# Designing a minibinder for an Asgard DUF4268 protein

A tryptophan on one of the target's helices offers its broad ring to a binder, with leucines and phenylalanines sharing the site and charged side chains scattered among them. The target is a DUF4268 domain-containing protein from the Asgard group, possibly just one domain of it, and the binder is a helical miniprotein of 64 residues. Every structure and every effect on binding described here comes from computation, with no experiment behind it.

Target sequence: MSEDSSKANWVKEQVASYLDLLDMKHSWNDDKREFELLFKERKDNLPASPMVTEEEDHFRYKIKVLLSEKWVQVYCDVYPLNKIPEEKKTEILLDLLGANRKYAEVCFDYDEKRQIIGSSQEMMVQGLNFDAFREEFLAVPWAVKRFWAEIAKKHDLE

Starting binder: SYLEAFEKALAENKYDEEFAEEARAIIRRYEASGGDPLIFKELMRKLKSNPDFDWTDFIFFLFQ

Here is the predicted structure of the unmutated complex.
């Protein structure tokens, strides 16, 4: 066991406590060094989506908190690029960039390896505190809902 | 303010008056405490208890 393991455990414990203070159920994946949270939405509030898991009376989607040496990253997979009709891609990508400009706490991005559009926020481990974590963490589910309410609806994505 | 953000979120959502009054009381306590994280936890729990209320609308108006 090294000092790096102790510092990594301390960061994990801090973030877990912040999630508890936000009343957020979570699980930990030690191999990936990430927390996983399951968000629920009633079926009449969200359209069907490739990135949600349909259950009996609601949809679930995942938000993850990845811990690295220098960064805490909150992210959500939002929509696979290959499920967007080719004729809509340019306008949707421009709408995503426009949303990043329009909203201070929105950051849509693209994972080229998985070809998935996502939403994320990051903060440094140095200076980690509850108020800063709360702001970055809560921005991600809000951004996901902005995608559904404003971009997906506008373009009839499903 | 937190209370102003909450009122804006109420305007966008379905709620009953008991829910709204309970949430307002928690928000007032939160602000009076100078931002006690345990009271914020209580607020989040209350907001999430109403499935017809989108708590992310509160966050949106708070961060405006």
């Amino acid at each position: 066991m090294s000092e790096d393991s102790s510092k990594a455990n301390w960061v994990k414990e801090q973030v877990a406590s912040y999630l508890d203070l936000l009343d957020m159920k979570h699980s930990w994946n030690d191999d990936k060094r990430e927390f996983e949270l399951l968000f629920k939405e009633r079926k009449d509030n969200l359209p069907a989506s490739p990135m949600v898991t349909e259950e009996e009376d609601h949809f679930r989607y995942k938000i993850k908190v990845l811990l690295s040496e220098k960064w805490v990253q909150v992210y959500c997979d939002v929509y696979p690029l290959n499920k967007i009709p080719e004729e809509k891609k340019t306008e949707i990508l421009l709408d995503l960039l426009g949303a990043n400009r329009k909203y201070a706490e929105v950051c849509f991005d693209y994972d080229e390896k998985r070809q998935i559009i996502g939403s994320s926020q990051e903060m440094m481990v140095q200076g980690l505190n509850f108020d800063a974590f709360r702001e970055e963490f809560l921005a991600v589910p809000w951004a996901v809902k902005r995608f559904w309410a404003e971009i997906a609806k506008k373009h009839d994505l499903e | 303010s937190y209370l102003e953000a909450f009122e804006k979120a109420l305007a966008e959502n379905k709620y009953d008056e008991e829910f709204a009054e309970e949430a307002r009381a928690i928000i007032r306590r939160y602000e009076a405490s100078g931002g006690d994280p345990l009271i914020f936890k209580e607020l989040m729990r209350k907001l999430k208890s109403n499935p017809d209320f989108d708590w992310t609308d509160f966050i949106f108006f708070l961060f405006q």

The starting binder makes most of its contacts through its third and fourth helices. Helix 3 lies along the target's Asp20, Leu21, Leu22 and Asp23, while helix 4 reaches the target's Phe39, Leu138, Trp142 and Lys145. From helices 1 and 2, the binder's Tyr2 and Tyr30 hydrogen-bond to the target's Arg134. Each mutant is made from the best design so far and compared with it, and every mutation is in the binder.

Mutant 1. P51S changes the loop between helices 3 and 4, where Pro51 only grazes the target's Arg42. The model sees no real difference, and the starting design stays. Serine makes the same faint contact, so the rigid proline ring seems dispensable here.

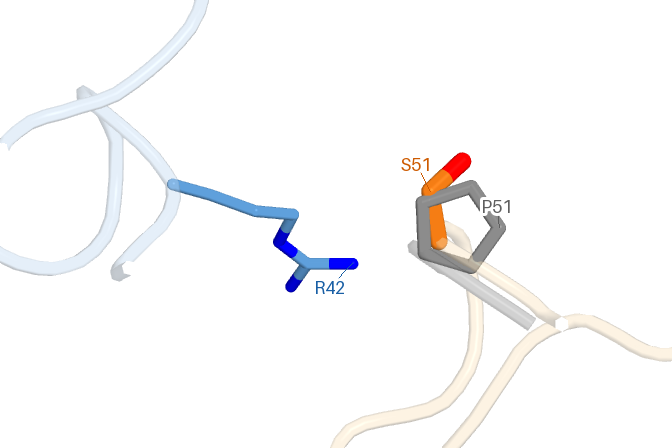
The P51S mutation near the target's Arg42, with the old side chain in gray, the new one in orange and target residues in blue. The close-ups each come from a single predicted structure, whose polar contacts are dashed; the text counts only contacts that most of the models share.

Mutant 2. F60Y adds a hydroxyl to Phe60, a helix 4 residue that rests against the target's Tyr103 and Trp142. Predicted binding is essentially unchanged, so the mutation is not kept. Tyrosine holds on to Trp142 but leaves Tyr103, and its hydroxyl brings no evident benefit.

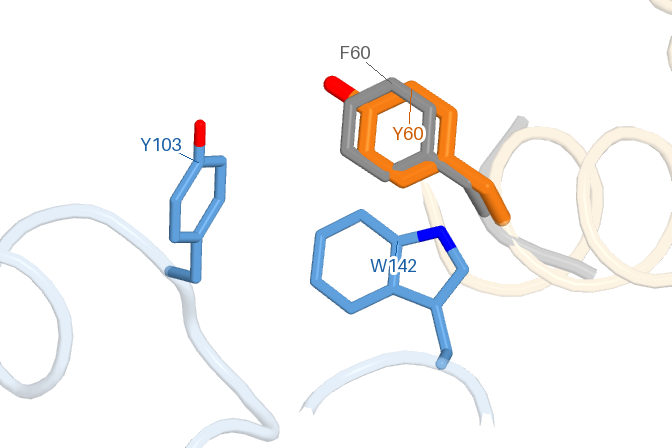
F60Y with the target's Tyr103 and Trp142.

Mutant 3. F60I replaces that same ring, lying against the target's Tyr103 and Trp142, with a branched aliphatic side chain. This mutant is expected to be a weaker binder and is set aside. Isoleucine keeps only the Trp142 contact. Tyrosine did likewise at no cost, however, so losing Tyr103 does not explain the result.

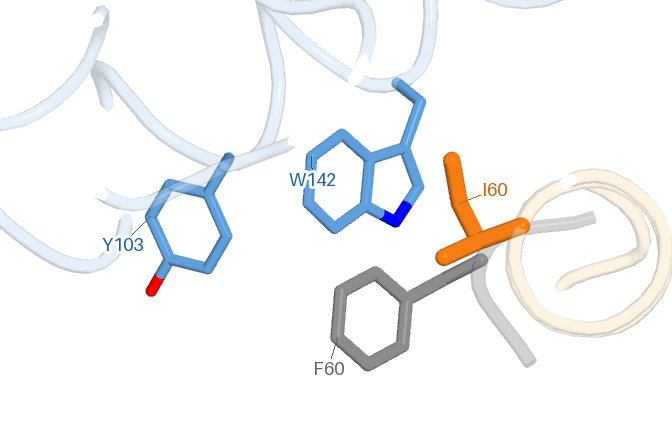
F60I beside Tyr103 and Trp142 of the target.

Mutant 4. F40Y puts a hydroxyl on Phe40 of helix 3, whose ring sits against the target's Leu22 and Arg134. The result is a large predicted loss. Tyrosine keeps those neighbors and adds the target's Phe130, while the binder's Asp52, Asp54 and Asp57 gain polar contacts with the target's Arg42, Asn45 and Lys145. These additions do not account for a loss. One possibility is that the hydroxyl gives up water in a greasy spot without finding a hydrogen-bond partner. Phe40 stays.

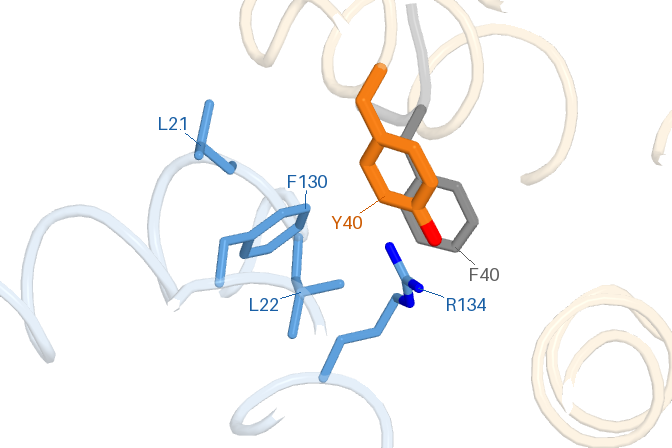
F40Y among the target's Leu21, Leu22, Phe130 and Arg134.

Mutant 5. R45Y swaps out Arg45, a helix 3 residue that forms a salt bridge with the target's Asp23. By the model, the mutant is less likely to bind, and arginine is retained. Tyrosine still lies against Asp23, but a neutral ring cannot balance the carboxylate's charge, which probably accounts for the drop.

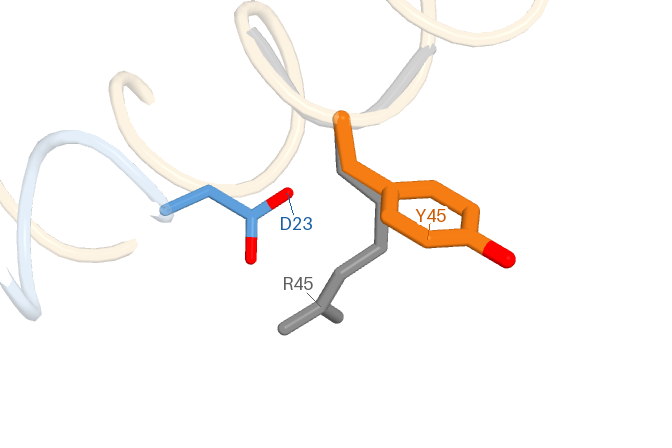
R45Y next to the target's Asp23.

Mutant 6. F60A cuts Phe60 back to a methyl group, removing the ring that meets the target's Tyr103 and Trp142. It ranks level with the starting design and is not adopted. Alanine just brushes the target's Trp142 and Arg146. Meanwhile, the binder's Phe63 settles against the target's Leu138 and Trp142, and the binder's Asp57 forms a salt bridge with the target's Lys145. These neighbors may make up for the missing ring.

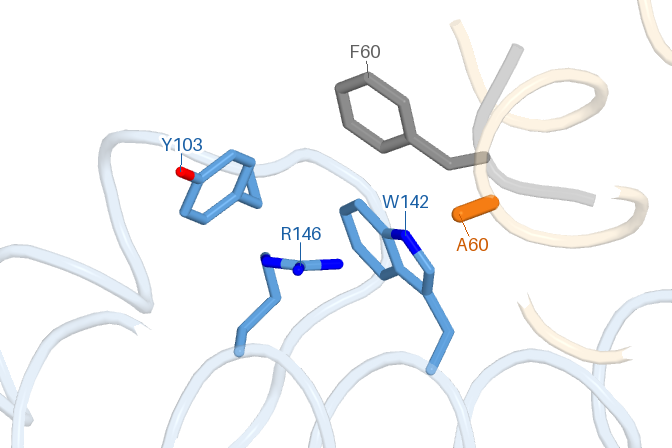
F60A with the target's Tyr103, Trp142 and Arg146.

Mutant 7. L38E introduces a negative charge on helix 3, where Leu38 is only in glancing contact with the target's Leu21. There is neither a predicted gain nor a loss, so leucine remains. Glutamate lies more fully against Leu21, the binder's Lys41 makes a backbone-to-backbone hydrogen bond with that residue, and the binder's Phe63 reaches the target's Leu138. Position 38 is probably near enough to the rim for a charge to stay in water.

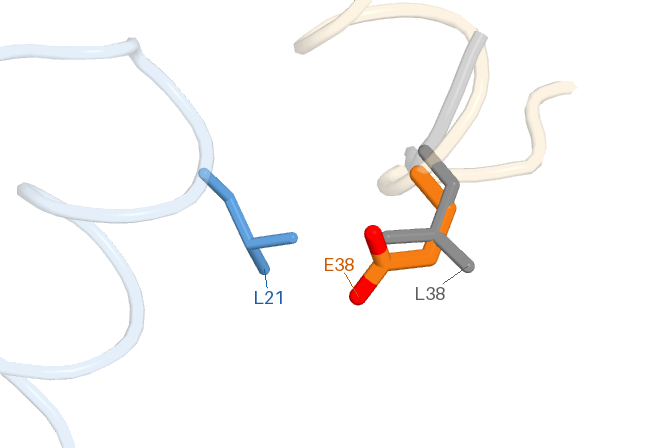
L38E alongside the target's Leu21.

Mutant 8. F60W enlarges the ring that contacts the target's Tyr103 and Trp142. Binding is expected to be about the same, and the starting design holds its place. Tryptophan keeps both partners. With alanine and tryptophan equally acceptable, size alone does not appear to govern position 60 in this design.

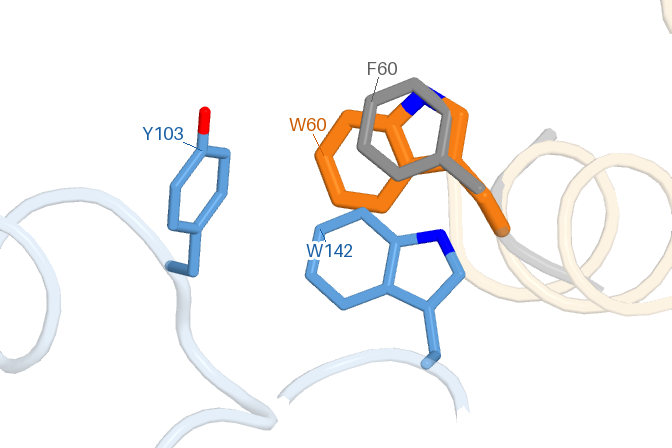
F60W against the target's Tyr103 and Trp142.

Mutant 9. P51A returns to the loop proline and its slight contact with the target's Arg42. The mutant ranks far lower and is discarded. The model cannot place it on the target with confidence, so there are no reliable new contacts to read. Serine also lacks the proline ring and was tolerated. Perhaps alanine's greater preference for helix disturbs the loop, but that is conjecture.

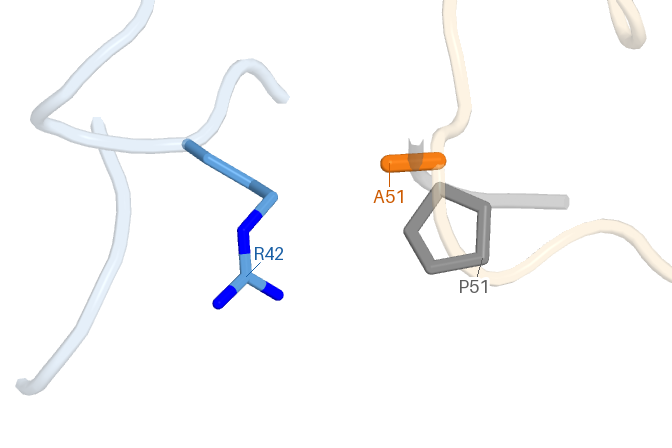
P51A laid onto the earlier design's pose, near the target's Arg42.

Mutant 10. T56Q lengthens Thr56, near the start of helix 4, which nestles against the target's Trp142 and Lys145 and has a backbone hydrogen bond to Trp142. The prediction hardly moves, and threonine stays. Glutamine keeps the Lys145 contact, leaves Trp142 and hydrogen-bonds to the backbone of the target's Lys40. It looks like an even trade of polar partners.

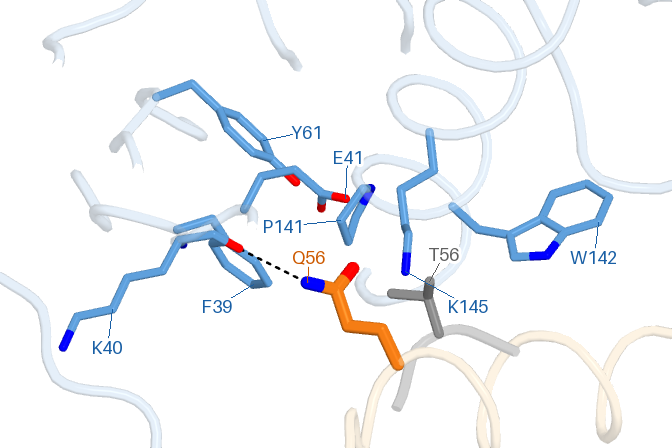
T56Q with nearby target residues, including Lys40, Trp142 and Lys145.

Mutant 11. F61S puts a small polar residue in place of Phe61, which sits on helix 4 and has no lasting contact with the target. This mutant is expected to be a much stronger binder and becomes the best design so far. Serine does not engage the target either, and the changes appear elsewhere. The binder's Asn13 and Asp52 hydrogen-bond to the target's Arg42, the latter through a backbone bond, and the binder's Asp54 bonds to the target's Asn45. The binder's Tyr2 lets go of the target's Arg134.

The effect is presumably indirect, with removal of the bulky ring letting the binder settle differently. The Asp52 and Asp54 bonds also appeared with F40Y, so they cannot be the whole explanation.

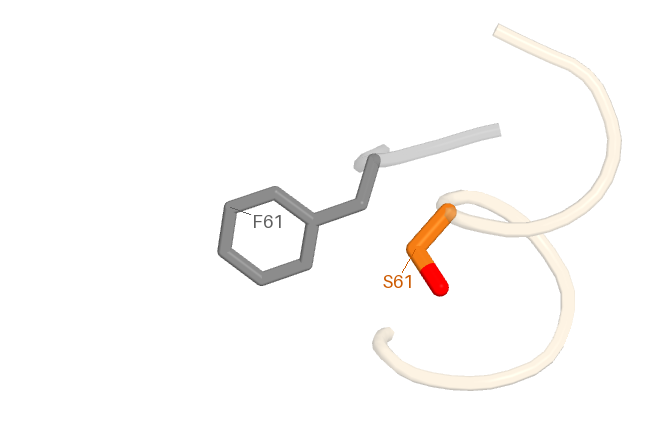
The F61S mutation, with no target residue close enough to be drawn.

Mutant 12. F53Y, made with Ser61 now in place, adds a hydroxyl to a loop phenylalanine that skims the target's Arg42. The model predicts a loss, and Phe53 is kept. Tyrosine's own contact is just as slight. The binder's Thr56 gains a hydrogen bond to the target's Lys145, and its Phe60 meets the target's Pro141 and Lys145. However, the binder's Asn13, Trp55 and Asp57 part from the target's Arg42, Leu138 and Arg146, respectively. The hydroxyl may nudge the loop and shift the segments around it.

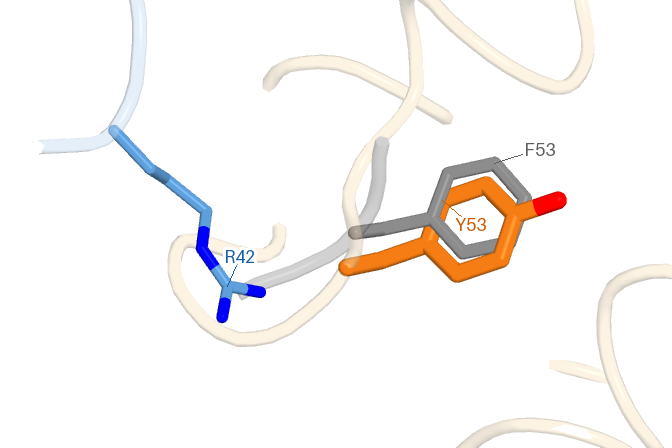
F53Y near the target's Arg42.

Mutant 13. M44E places a carboxylate in the middle of helix 3, where Met44 leans on the target's Leu22. By the model, the mutant is far less likely to bind, and it is dropped. No dependable binding arrangement emerges. A likely reason is that glutamate forces a charge against a hydrophobic patch, close to the target's already negative Asp20 and Asp23.

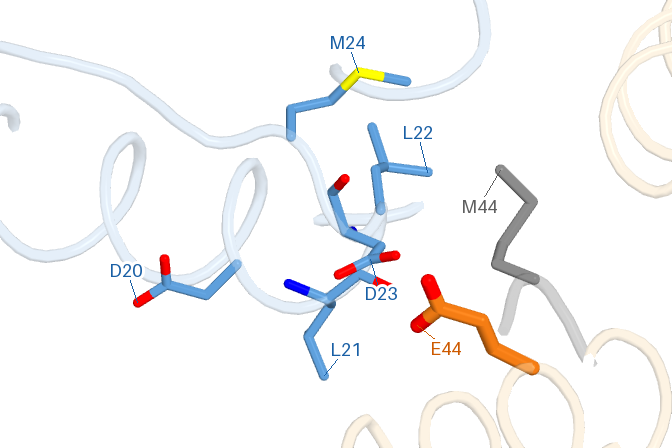
M44E with the target's stretch from Asp20 to Met24, including Leu22.

Mutant 14. F63W enlarges Phe63, at the end of helix 4, which in the best design so far lies against the target's Arg134 and Glu135. It ranks lower and is not carried forward. Tryptophan retains Glu135 but loses Arg134, and the hydrogen bond from the binder's Asn13 to the target's Arg42 also goes. The larger ring may fit less well along these long side chains.

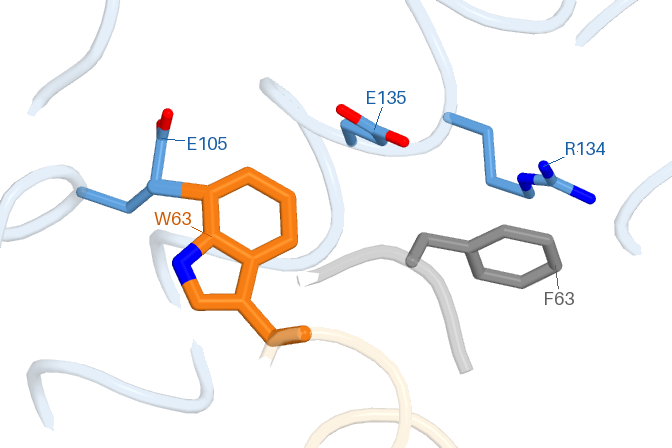
F63W with the target's Glu105, Arg134 and Glu135.

Mutant 15. F60I is tried again, now in the Ser61 design, where Phe60 contacts the target's Glu105, Leu138, Ala139 and Trp142. This time predicted binding holds steady, and the best design so far is unchanged. Isoleucine keeps Leu138 and Trp142, a hydrophobic pairing that apparently suffices here. The contrast with mutant 3 shows how a mutation's effect can depend on the rest of the binder.

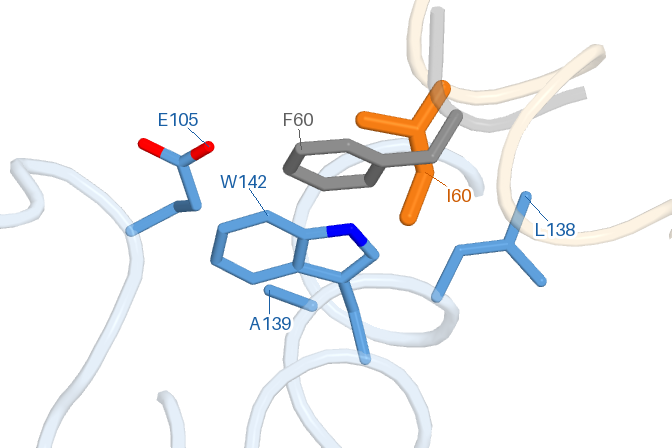
F60I among the target's Glu105, Leu138, Ala139 and Trp142.

Mutant 16. M44F exchanges the flexible methionine resting on the target's Leu22 for a rigid aromatic ring. The mutant is expected to be a much weaker binder, so Met44 remains. Phenylalanine touches Leu22 and also the target's Met24, while the binder's Asn13 loses its bond to the target's Arg42. Together with M44E, this suggests that position 44 needs both a nonpolar side chain and a slim, adaptable shape.

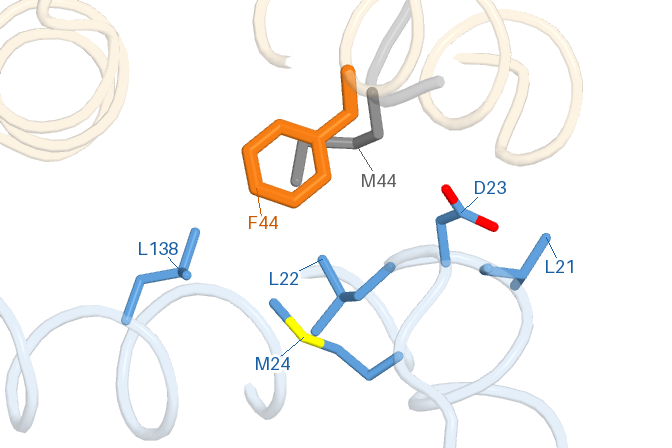
M44F with nearby target residues, including Leu22, Met24 and Leu138.

Mutant 17. P51S is revisited in the Ser61 design, where Pro51 lightly touches the target's Arg42 and Asp57. It brings a predicted gain, and the mutant carrying both serines becomes the best design so far. Ser51 has the same faint contacts, but helix 4 shifts. The binder's Thr56 now lies against the target's Phe39 and Glu41 and hydrogen-bonds to the target's Lys145. In exchange, the binder's Trp55 leaves the target's Met24 and Leu138, and the binder's Asp57 loses its salt bridge with the target's Arg146. A more flexible loop may allow this seating, though it offered no advantage while Phe61 was present.

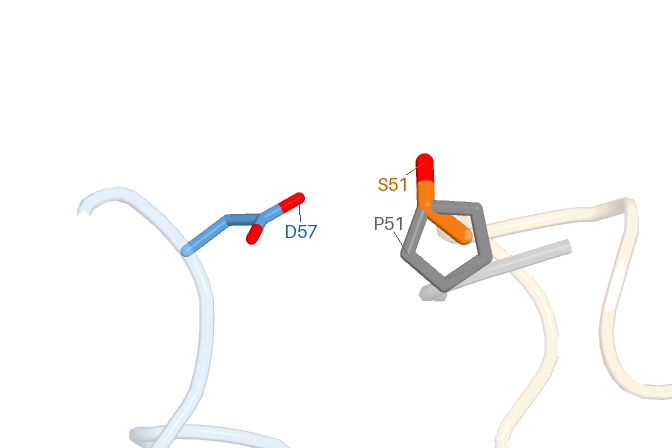
P51S near the target's Asp57.

Mutant 18. F60M puts a flexible chain in place of Phe60, whose ring now sits among the target's Phe39, Pro141, Trp142 and Lys145. The mutant ranks lower, and phenylalanine stays. Methionine contacts the target's Glu105, Leu138, Ala139 and Trp142, as Phe60 did before P51S. The binder's Trp55 returns to the target's Met24 and Leu138, and the binder's Thr56 loses the target's Phe39 and Glu41, including a hydrogen bond to the glutamate. The ring therefore seems to help hold helix 4 in its newer position.

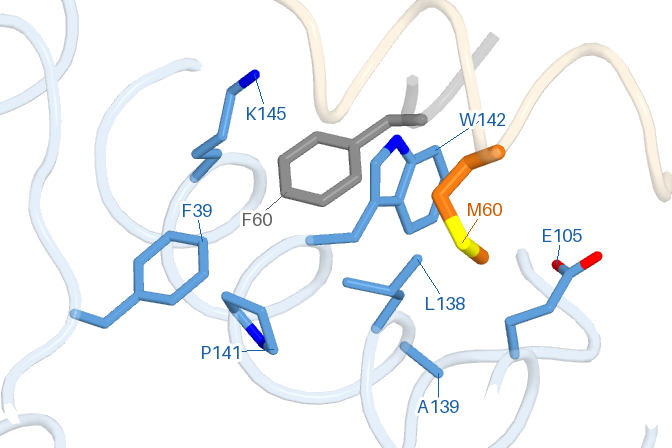
F60M with surrounding target residues, including Phe39, Leu138, Pro141, Trp142 and Lys145.

The best design overall is P51S/F61S. It ranks far above the starting binder, and its interface is predicted with confidence.

Final binder: SYLEAFEKALAENKYDEEFAEEARAIIRRYEASGGDPLIFKELMRKLKSNSDFDWTDFIFSLFQ

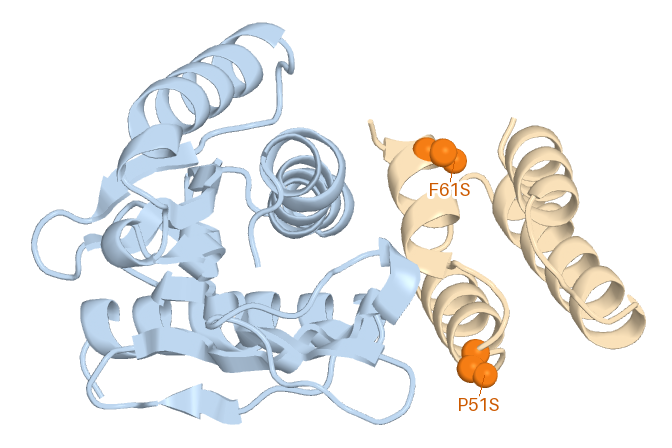
The final complex, with the target in pale blue, the binder in pale orange and the side chains changed by P51S/F61S as orange spheres.

The predictions favor a binder whose helix 3 covers the target's Leu21, Leu22 and Phe130 with nonpolar side chains. That means an unadorned phenylalanine at binder position 40 and a slender methionine at 44, with a positive charge at 45 joining Lys48 in pairing with the target's Asp23. Position 38, at the rim, can accept a charge.

On helix 4, the favored design sets Phe60 against the target's Phe39, Pro141 and Trp142, and Phe63 against the target's Arg134 and Leu138. Position 60 accepts varied side chains in earlier designs, but phenylalanine is preferred to methionine in the final one. Around these rings, the binder's Asn13, Asp52, Asp54, Thr56 and Asp57 supply polar partners for the target's Glu41, Arg42, Asn45 and Lys145. The predicted gains come from positions with little or no target contact: serine at 61, and then serine at 51.

The changes the model disfavors most are a hydroxyl on the ring at 40, a carboxylate or an aromatic ring at 44, and alanine at 51. It also argues against tyrosine at 45 or 53 and tryptophan at 63.